# Reading a minibinder interface on a ferroxidase

The binder covers a surface with two parts on a ferroxidase from Diacronema lutheri. One is a largely hydrophobic helix at the start of the chain, and the other is a group of strands and their adjoining loops. Structures and binding throughout come from a prediction model, and nothing is measured experimentally.

Target sequence: MLLARLTSHAVRAPRGAGRARLLAAGSTGADGTSAGELEMHKYHAVANRTLESLQERMEAMIDEGDDDGSDVDFSGDVLNLTLSGHGTFVLNKQAPNKQIWLSSPVSGPQRYDLDVGCLDWLNTRDGAPLGAVLSRDIAQLTKREVRFDVRQAVEDAWRS

The starting binder, a three-helix protein of 63 residues: MSEEEEKELEKLQEFLEAYYKKMGYIVDEAFKKRIKENILDYAEFVFSTYGIKNEEDMIKLIQ

Predicted complex (target, then binder):
Amino acid sequence: MLLARLTSHAVRAPRGAGRARLLAAGSTGADGTSAGELEMHKYHAVANRTLESLQERMEAMIDEGDDDGSDVDFSGDVLNLTLSGHGTFVLNKQAPNKQIWLSSPVSGPQRYDLDVGCLDWLNTRDGAPLGAVLSRDIAQLTKREVRFDVRQAVEDAWRS
Amino acid sequence: MSEEEEKELEKLQEFLEAYYKKMGYIVDEAFKKRIKENILDYAEFVFSTYGIKNEEDMIKLIQ
Repeated sequence: MLLARLTSHAVRAPRGAGRARLLAAGSTGADGTSAGELEMHKYHAVANRTLESLQERMEAMIDEGDDDGSDVDFSGDVLNLTLSGHGTFVLNKQAPNKQIWLSSPVSGPQRYDLDVGCLDWLNTRDGAPLGAVLSRDIAQLTKREVRFDVRQAVEDAWRS
Repeated sequence: MSEEEEKELEKLQEFLEAYYKKMGYIVDEAFKKRIKENILDYAEFVFSTYGIKNEEDMIKLIQ
């Protein structure tokens, strides 16, 4: 019964309860109102560019650290950062919700909405930026201080 | 909670522990407790990410 609910489309449907709505998207649109909806094609462009930017930064981090046991893989909308001895960060696109989801070895599963007002991915629970959470958790695990600020990538994709 | 649901939750807990162990997590008692207390959030993440549709998919993921 519980497992059937988890595997059903009803469980995977976008959350309707609470404020799991998209941000006030398109406040800068042609009519100055967007009803708070982010267009799907824009979501994909921004989310793809975000994950690509993170992949590049993660690859650079691993190269700088001479960490032969760590790896970055991005395929099928899923970005994996494996940190040898610490576990794997998994980020994936959740198109039905227009979100990015994160599994962190430190802070567990989290969900991020695109805030078009500040052009950043913000945690649905506390508003923390995705890049800040990644930096915090990676520093906790590895003691390395690496910035994962994705705002420029989001802005570039948003305006393109 | 029914006895059937409790057994399903135990099965789900074991699956999630195996998945995160495979993903290189340190699955100590504190982490197991965190999974147990947030089990639907953890399960929803994994099922959604990998398109889990049935128990066979769960087994394949953790092999």

Each design edits the working design, meaning the best so far, and is compared with it.

## 1. Binder position 34

After arginine 34 to phenylalanine, predicted affinity is far lower. This helix 2 arginine donates a hydrogen bond to the backbone of target Val106, which a phenyl ring cannot do. The model cannot place the variant reliably, so that bond's importance remains uncertain. The starting design stays.

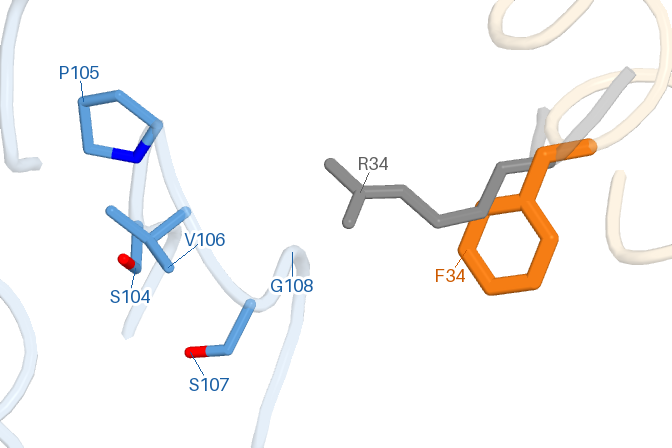
Arginine 34 to phenylalanine near target Val106, with the old side chain gray, the new one orange and target residues blue. In every panel, a dashed line is a polar contact in that particular model; the text follows the consensus of the predictions, so the two can differ.

## 2. Binder position 25

Once tyrosine 25 to tryptophan is introduced, the binder is predicted to bind more tightly. Both residues, in the loop after helix 1, hydrogen-bond to the backbone of target Thr88 and rest against Ser104 and Pro105. Tryptophan gives up a hydrogen bond to Ser103 and packing with Gly87 and Thr88, but lies against Ser103 and Gly108. Its broader ring probably covers this patch better. This becomes the working design.

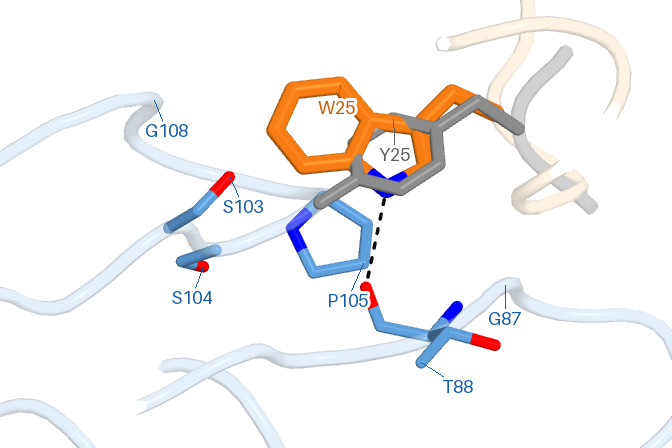
Tyrosine 25 to tryptophan beside target Thr88, Ser103, Pro105 and Gly108.

## 3. Binder position 23

The methionine 23 to lysine variant is expected to bind less tightly than the working design. At the end of helix 1, lysine keeps the backbone pairing with target Thr88 and adds a hydrogen bond to Asn80, while binder Trp25 shifts from target Gly108 toward Gly87. The new bond may not repay the cost of partly burying a charge. Methionine stays.

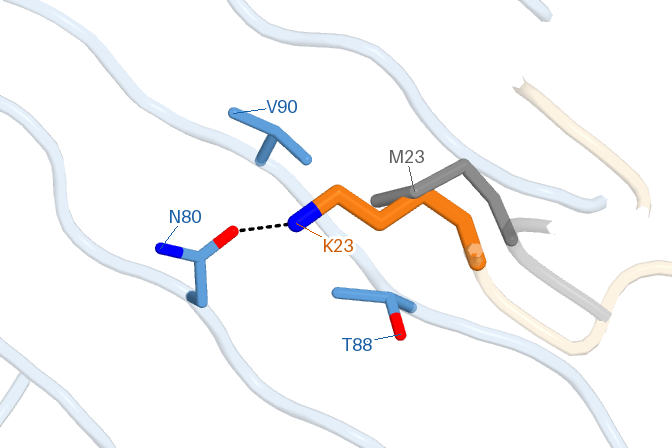
Methionine 23 to lysine near target Asn80, Thr88 and Val90.

## 4. Binder positions 8, 24, 25 and 45

Following glutamate 8 to phenylalanine, glycine 24 to proline, tryptophan 25 to methionine and phenylalanine 45 to leucine, the modelled complex is much less stable. No dependable arrangement emerges. The edits remove the rings facing target Pro105 and Trp101, replace a hydrogen-bond partner of target Leu2 and stiffen a binder loop. Any of these could contribute, and all are dropped.

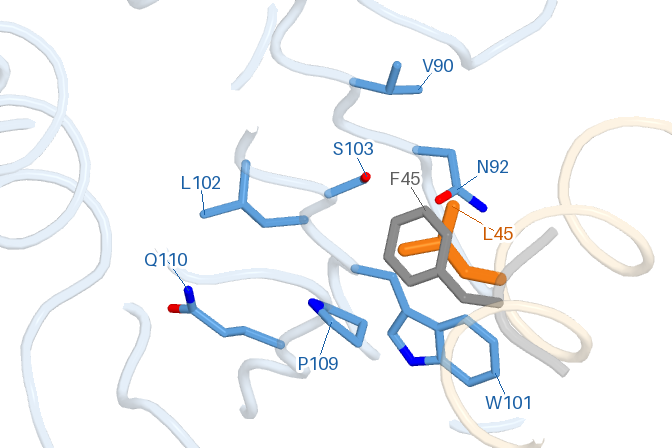
Phenylalanine 45 to leucine among target Trp101, Leu102, Ser103 and Pro109.

## 5. Binder position 49

Due to threonine 49 to histidine, the predicted interaction is severely undermined. This helix 2 threonine sits against target Val78 and Asn92 and hydrogen-bonds to the latter. An imidazole may be too bulky here, though the variant's placement is too uncertain to tell. Threonine stays.

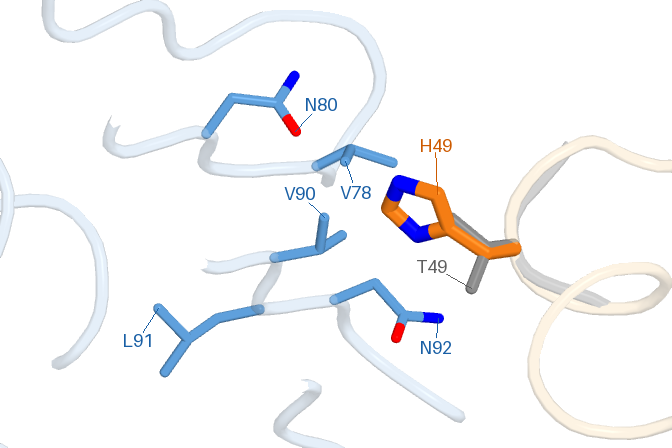
Threonine 49 to histidine, laid onto the earlier pose, near target Val78 and Asn92.

## 6. Binder position 53

After lysine 53 to isoleucine, computed affinity is about the same. Either side chain in this loop only grazes target Thr7, so its chemistry probably matters little. Contacts gained elsewhere, including binder Leu40 with target Leu6, bring no clear benefit. The working design stands.

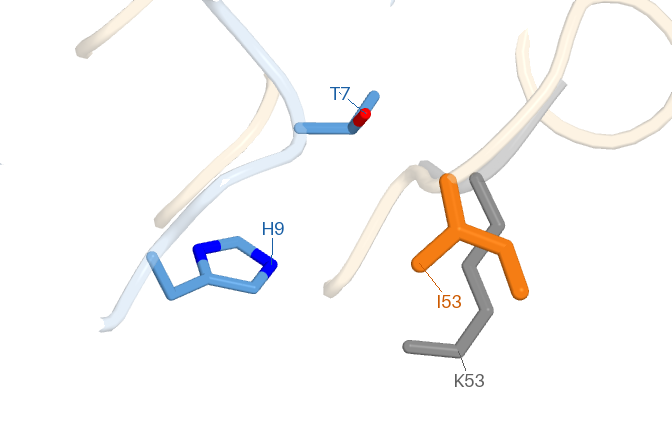
Lysine 53 to isoleucine near target Thr7 and His9.

## 7. Binder positions 9, 41, 45 and 48

Once leucine 9 to glutamate, aspartate 41 to alanine, phenylalanine 45 to leucine and serine 48 to glutamate are introduced, the predicted binding becomes far weaker. The model finds no convincing fit. Charges replace residues touching target Leu2 and Trp101, the acid paired with target Arg111 and Arg125 disappears, and a contacting ring is lost. These effects cannot be separated, and the set is discarded.

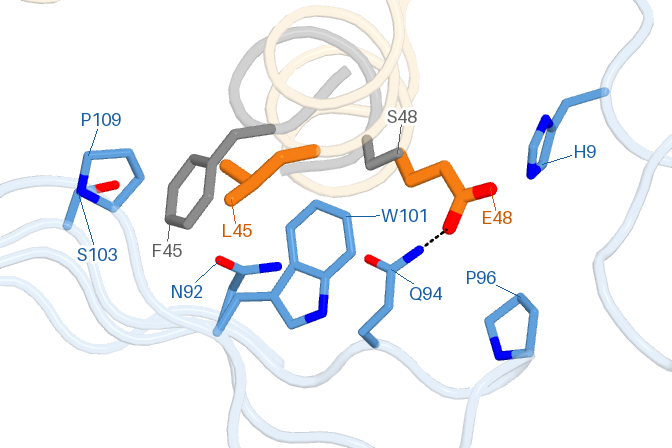
Phenylalanine 45 to leucine and serine 48 to glutamate near target Gln94, Trp101 and Pro109.

## 8. Binder position 54

The asparagine 54 to valine variant is predicted to bind far less tightly, and its position on the target is unresolved. This loop asparagine has no lasting target contact, so contacts do not explain the result. Asparagine often caps helices, and valine might disturb the start of helix 3. Asparagine stays.

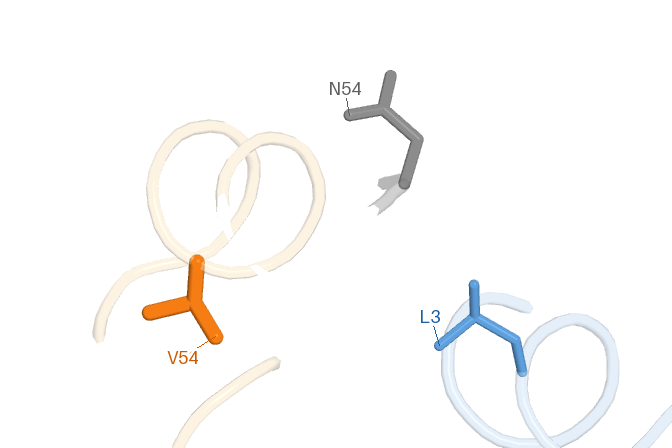
Asparagine 54 to valine, laid onto the earlier pose, with target Leu3.

## 9. Binder positions 8, 19, 42 and 44

Following glutamate 8 to glutamine, tyrosine 19 to tryptophan, tyrosine 42 to lysine and glutamate 44 to tryptophan, the computed complex is much less stable. It has no trustworthy geometry. Binder Tyr42 ordinarily covers target Pro109, and binder Glu44 forms a salt bridge with target Arg111. Removing an acid and adding a base near that arginine plausibly hurts, but no edit is isolated. None is kept.

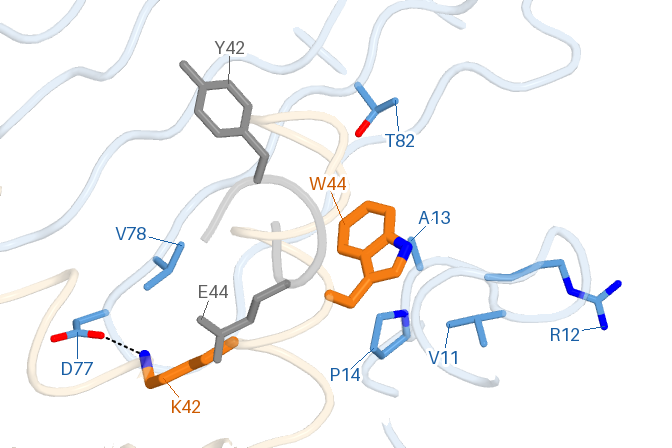
Glutamate 44 to tryptophan and tyrosine 42 to lysine, with target Val11, Arg12, Asp77 and Val78.

## 10. Binder position 12

With leucine 12 to lysine, the modelled interaction is essentially undisturbed. This helix 1 position loses its contact with target Leu6, and binder Glu8 and Leu9 lose contacts with target Leu2. These particular contacts appear dispensable in this design. With nothing gained, leucine stays.

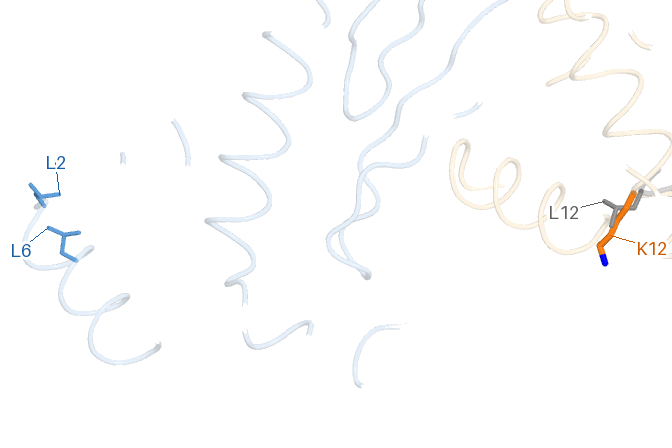
Leucine 12 to lysine beside target Leu2 and Leu6.

## 11. Binder position 48

After serine 48 to glycine, predicted affinity is higher. Serine hydrogen-bonds to target Arg12 and leans on Trp101, whereas glycine only brushes Asn92, Gln94 and Trp101. Nearby, binder Phe45 gains contact with target Gln110 and Arg111, although binder Glu44 and Thr49 each give up some packing. Removing the side chain may let helix 2 settle better on the strands. This becomes the working design.

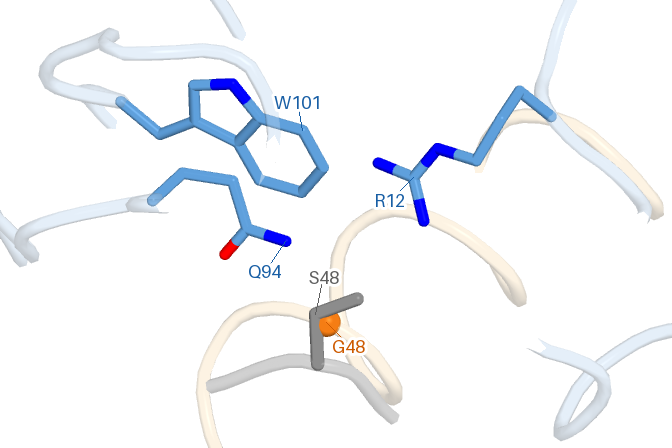
Serine 48 to glycine near target Arg12, Gln94 and Trp101.

## 12. Binder position 62

Once isoleucine 62 to valine is introduced, predicted binding is neither tighter nor weaker. Neither residue, at the end of helix 3, holds a contact with the target, which probably explains the tolerance. The working design is unchanged.

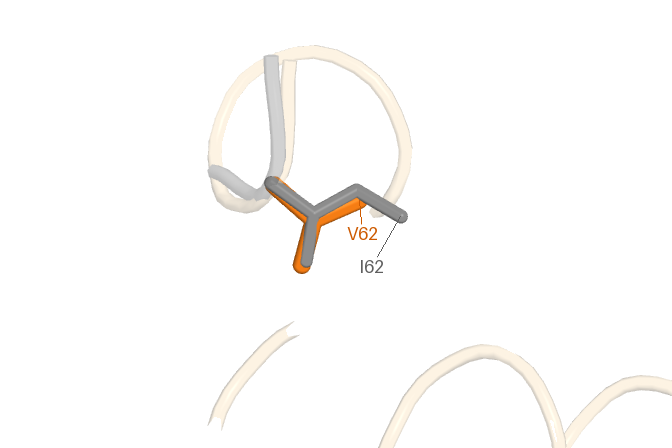
Isoleucine 62 to valine, with no target residue close enough to draw.

## 13. Binder position 8

The glutamate 8 to glutamine variant is expected to bind about as tightly as the working design. The amide keeps the packing and backbone hydrogen bond with target Leu2, though it leaves Met1. Hydrogen bonding here apparently needs no charge, and this edit alone is unlikely to explain design 9. Glutamate stays.

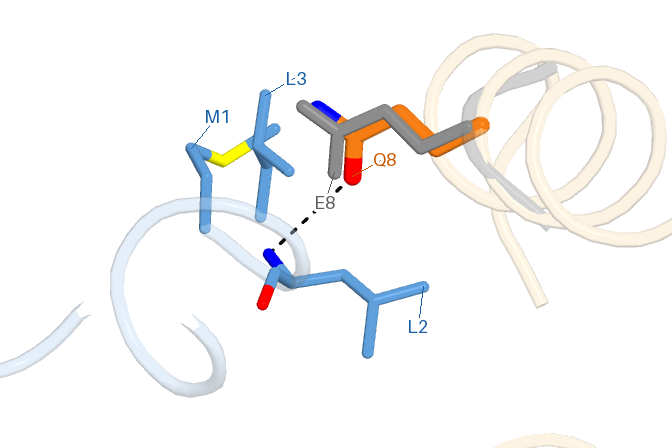
Glutamate 8 to glutamine beside target Met1, Leu2 and Leu3.

## 14. Binder position 9

Following leucine 9 to tryptophan, the modelled complex is about equally stable. The larger side chain touches target Leu2, as leucine does, while binder Phe45 loses contact with target Gln110 and Arg111. The extra bulk seems to find no further surface to cover. Leucine stays.

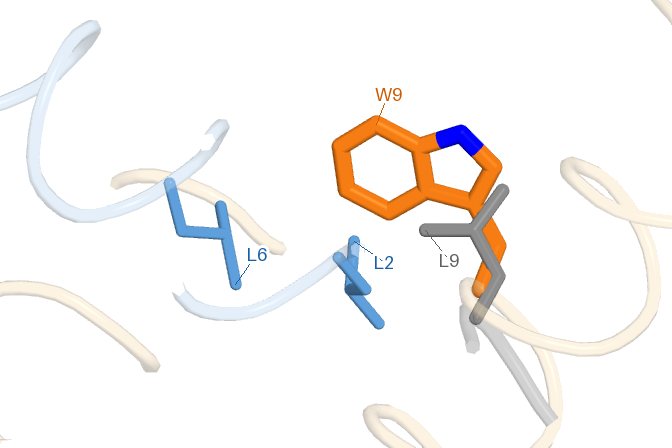
Leucine 9 to tryptophan near target Leu2 and Leu6.

## 15. Binder positions 11, 12, 41 and 62

Due to lysine 11 to glutamate, leucine 12 to phenylalanine, aspartate 41 to glutamate and isoleucine 62 to valine, the predicted interaction is reinforced. Phenylalanine spans target Leu2, Leu3 and Leu6, where leucine reaches only Leu6. The longer acid at 41 pairs with target Arg125 instead of Arg111. Positions 11 and 62 make no persistent target contact, and the valine is neutral alone. Wider hydrophobic coverage is a plausible cause, but the gain belongs to the set. All four edits enter the working design.

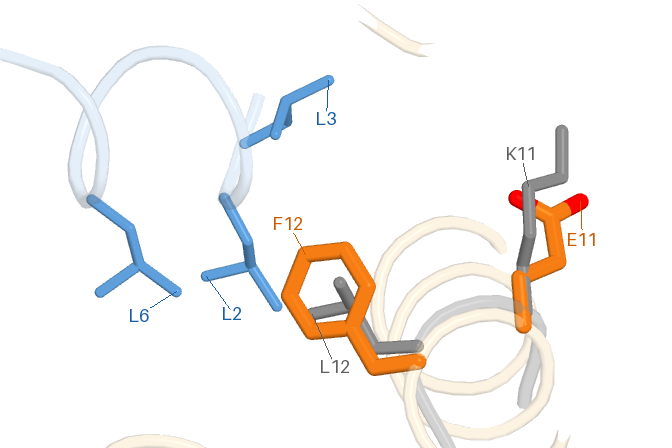
Leucine 12 to phenylalanine and lysine 11 to glutamate, with target Leu2, Leu3 and Leu6.

## 16. Binder position 45

After phenylalanine 45 to tyrosine, computed affinity is far lower. Phenylalanine nestles among target Trp101, Leu102, Ser103, Pro109 and Gln110. Tyrosine keeps part of that packing and hydrogen-bonds to the backbones of Leu102, Ser103 and Gln110. Burying and accommodating the hydroxyl may cost more than those bonds return. Phenylalanine stays.

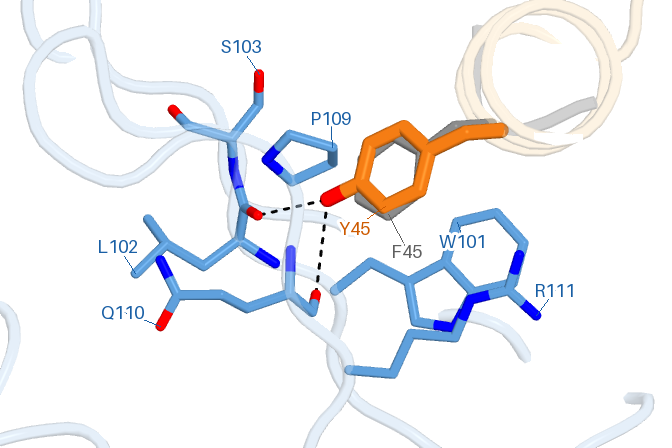
Phenylalanine 45 to tyrosine among target Trp101, Leu102, Ser103 and Gln110.

## 17. Binder position 45

Once phenylalanine 45 to isoleucine is introduced, predicted binding is neither tighter nor weaker. Isoleucine retains target Trp101 and Pro109, leaves Leu102, Ser103 and Gln110, and touches Arg111. The site appears to favor nonpolar character without requiring a ring, so the leucine in designs 4 and 7 cannot be assumed to cause their losses. The working design stands.

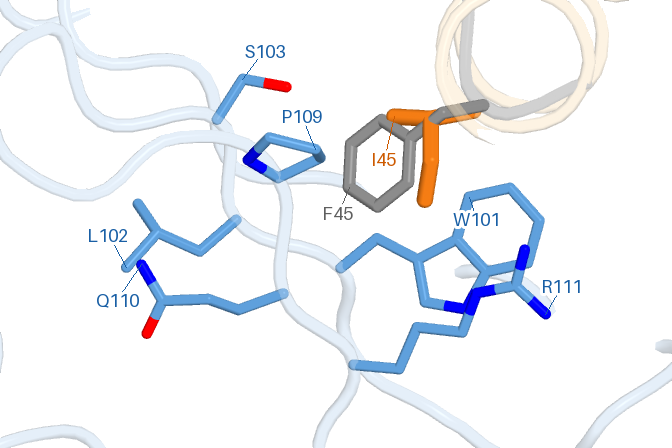
Phenylalanine 45 to isoleucine among target Trp101, Pro109 and Arg111.

## 18. Binder position 34

The arginine 34 to glycine variant is predicted to bind far less tightly. Here neither residue keeps a target contact, and the loss of binder Phe47's contact with target Thr7 hardly explains the drop. Since phenylalanine also fares badly, arginine may support the binder's own fold or its electrostatics. Arginine stays.

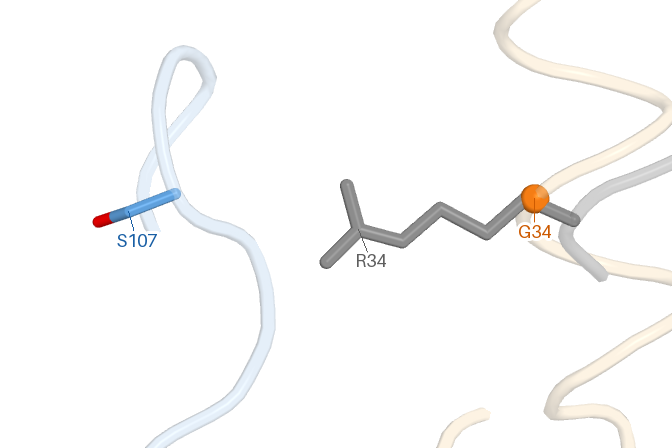
Arginine 34 to glycine near target Ser107.

## What the predictions favor

Design 15 is the best overall, with a confidently modelled interface and far stronger predicted binding than the start. It carries Glu11, Phe12, Trp25, Glu41, Gly48 and Val62.

Final sequence: MSEEEEKELEEFQEFLEAYYKKMGWIVDEAFKKRIKENILEYAEFVFGTYGIKNEEDMIKLVQ

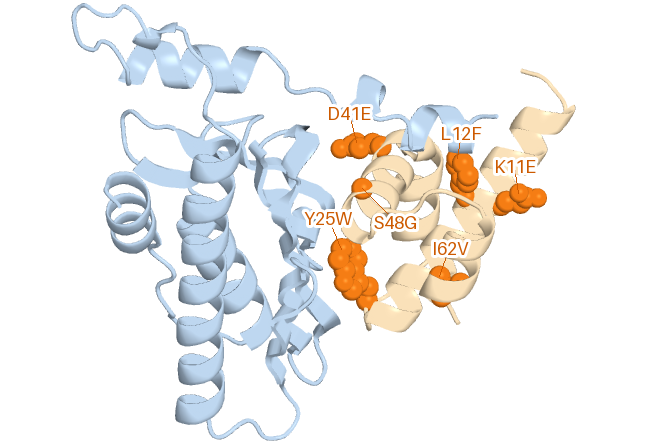
The final complex, with the target pale blue, the binder pale orange and side chains that differ from the start as orange spheres.

Against the target's leucine-rich helix, the favored design presents hydrophobic Leu9, Phe12, Phe47 and Met58, with a hydrogen-bond acceptor at 8. Positions 8, 9 and 12 each tolerate a substitution.

On the strands and loops, the predictions favor Met23 against target Thr88, a broad ring at 25 over target Pro105, and a nonpolar side chain at 45 between target Trp101 and Pro109. They prefer glycine at 48 and small, polar Thr49 beside target Asn92. Binder Tyr42 covers target Pro109, and acids at 41 and 44 meet target Arg125 and Arg111, though these three positions are edited only in combinations.

The predictions argue against lysine at 23, tyrosine at 45 and histidine at 49, even where an edit adds hydrogen bonds. They also favor preserving binder Arg34 and Asn54, which appear to matter despite making no steady contact with the target in the final design.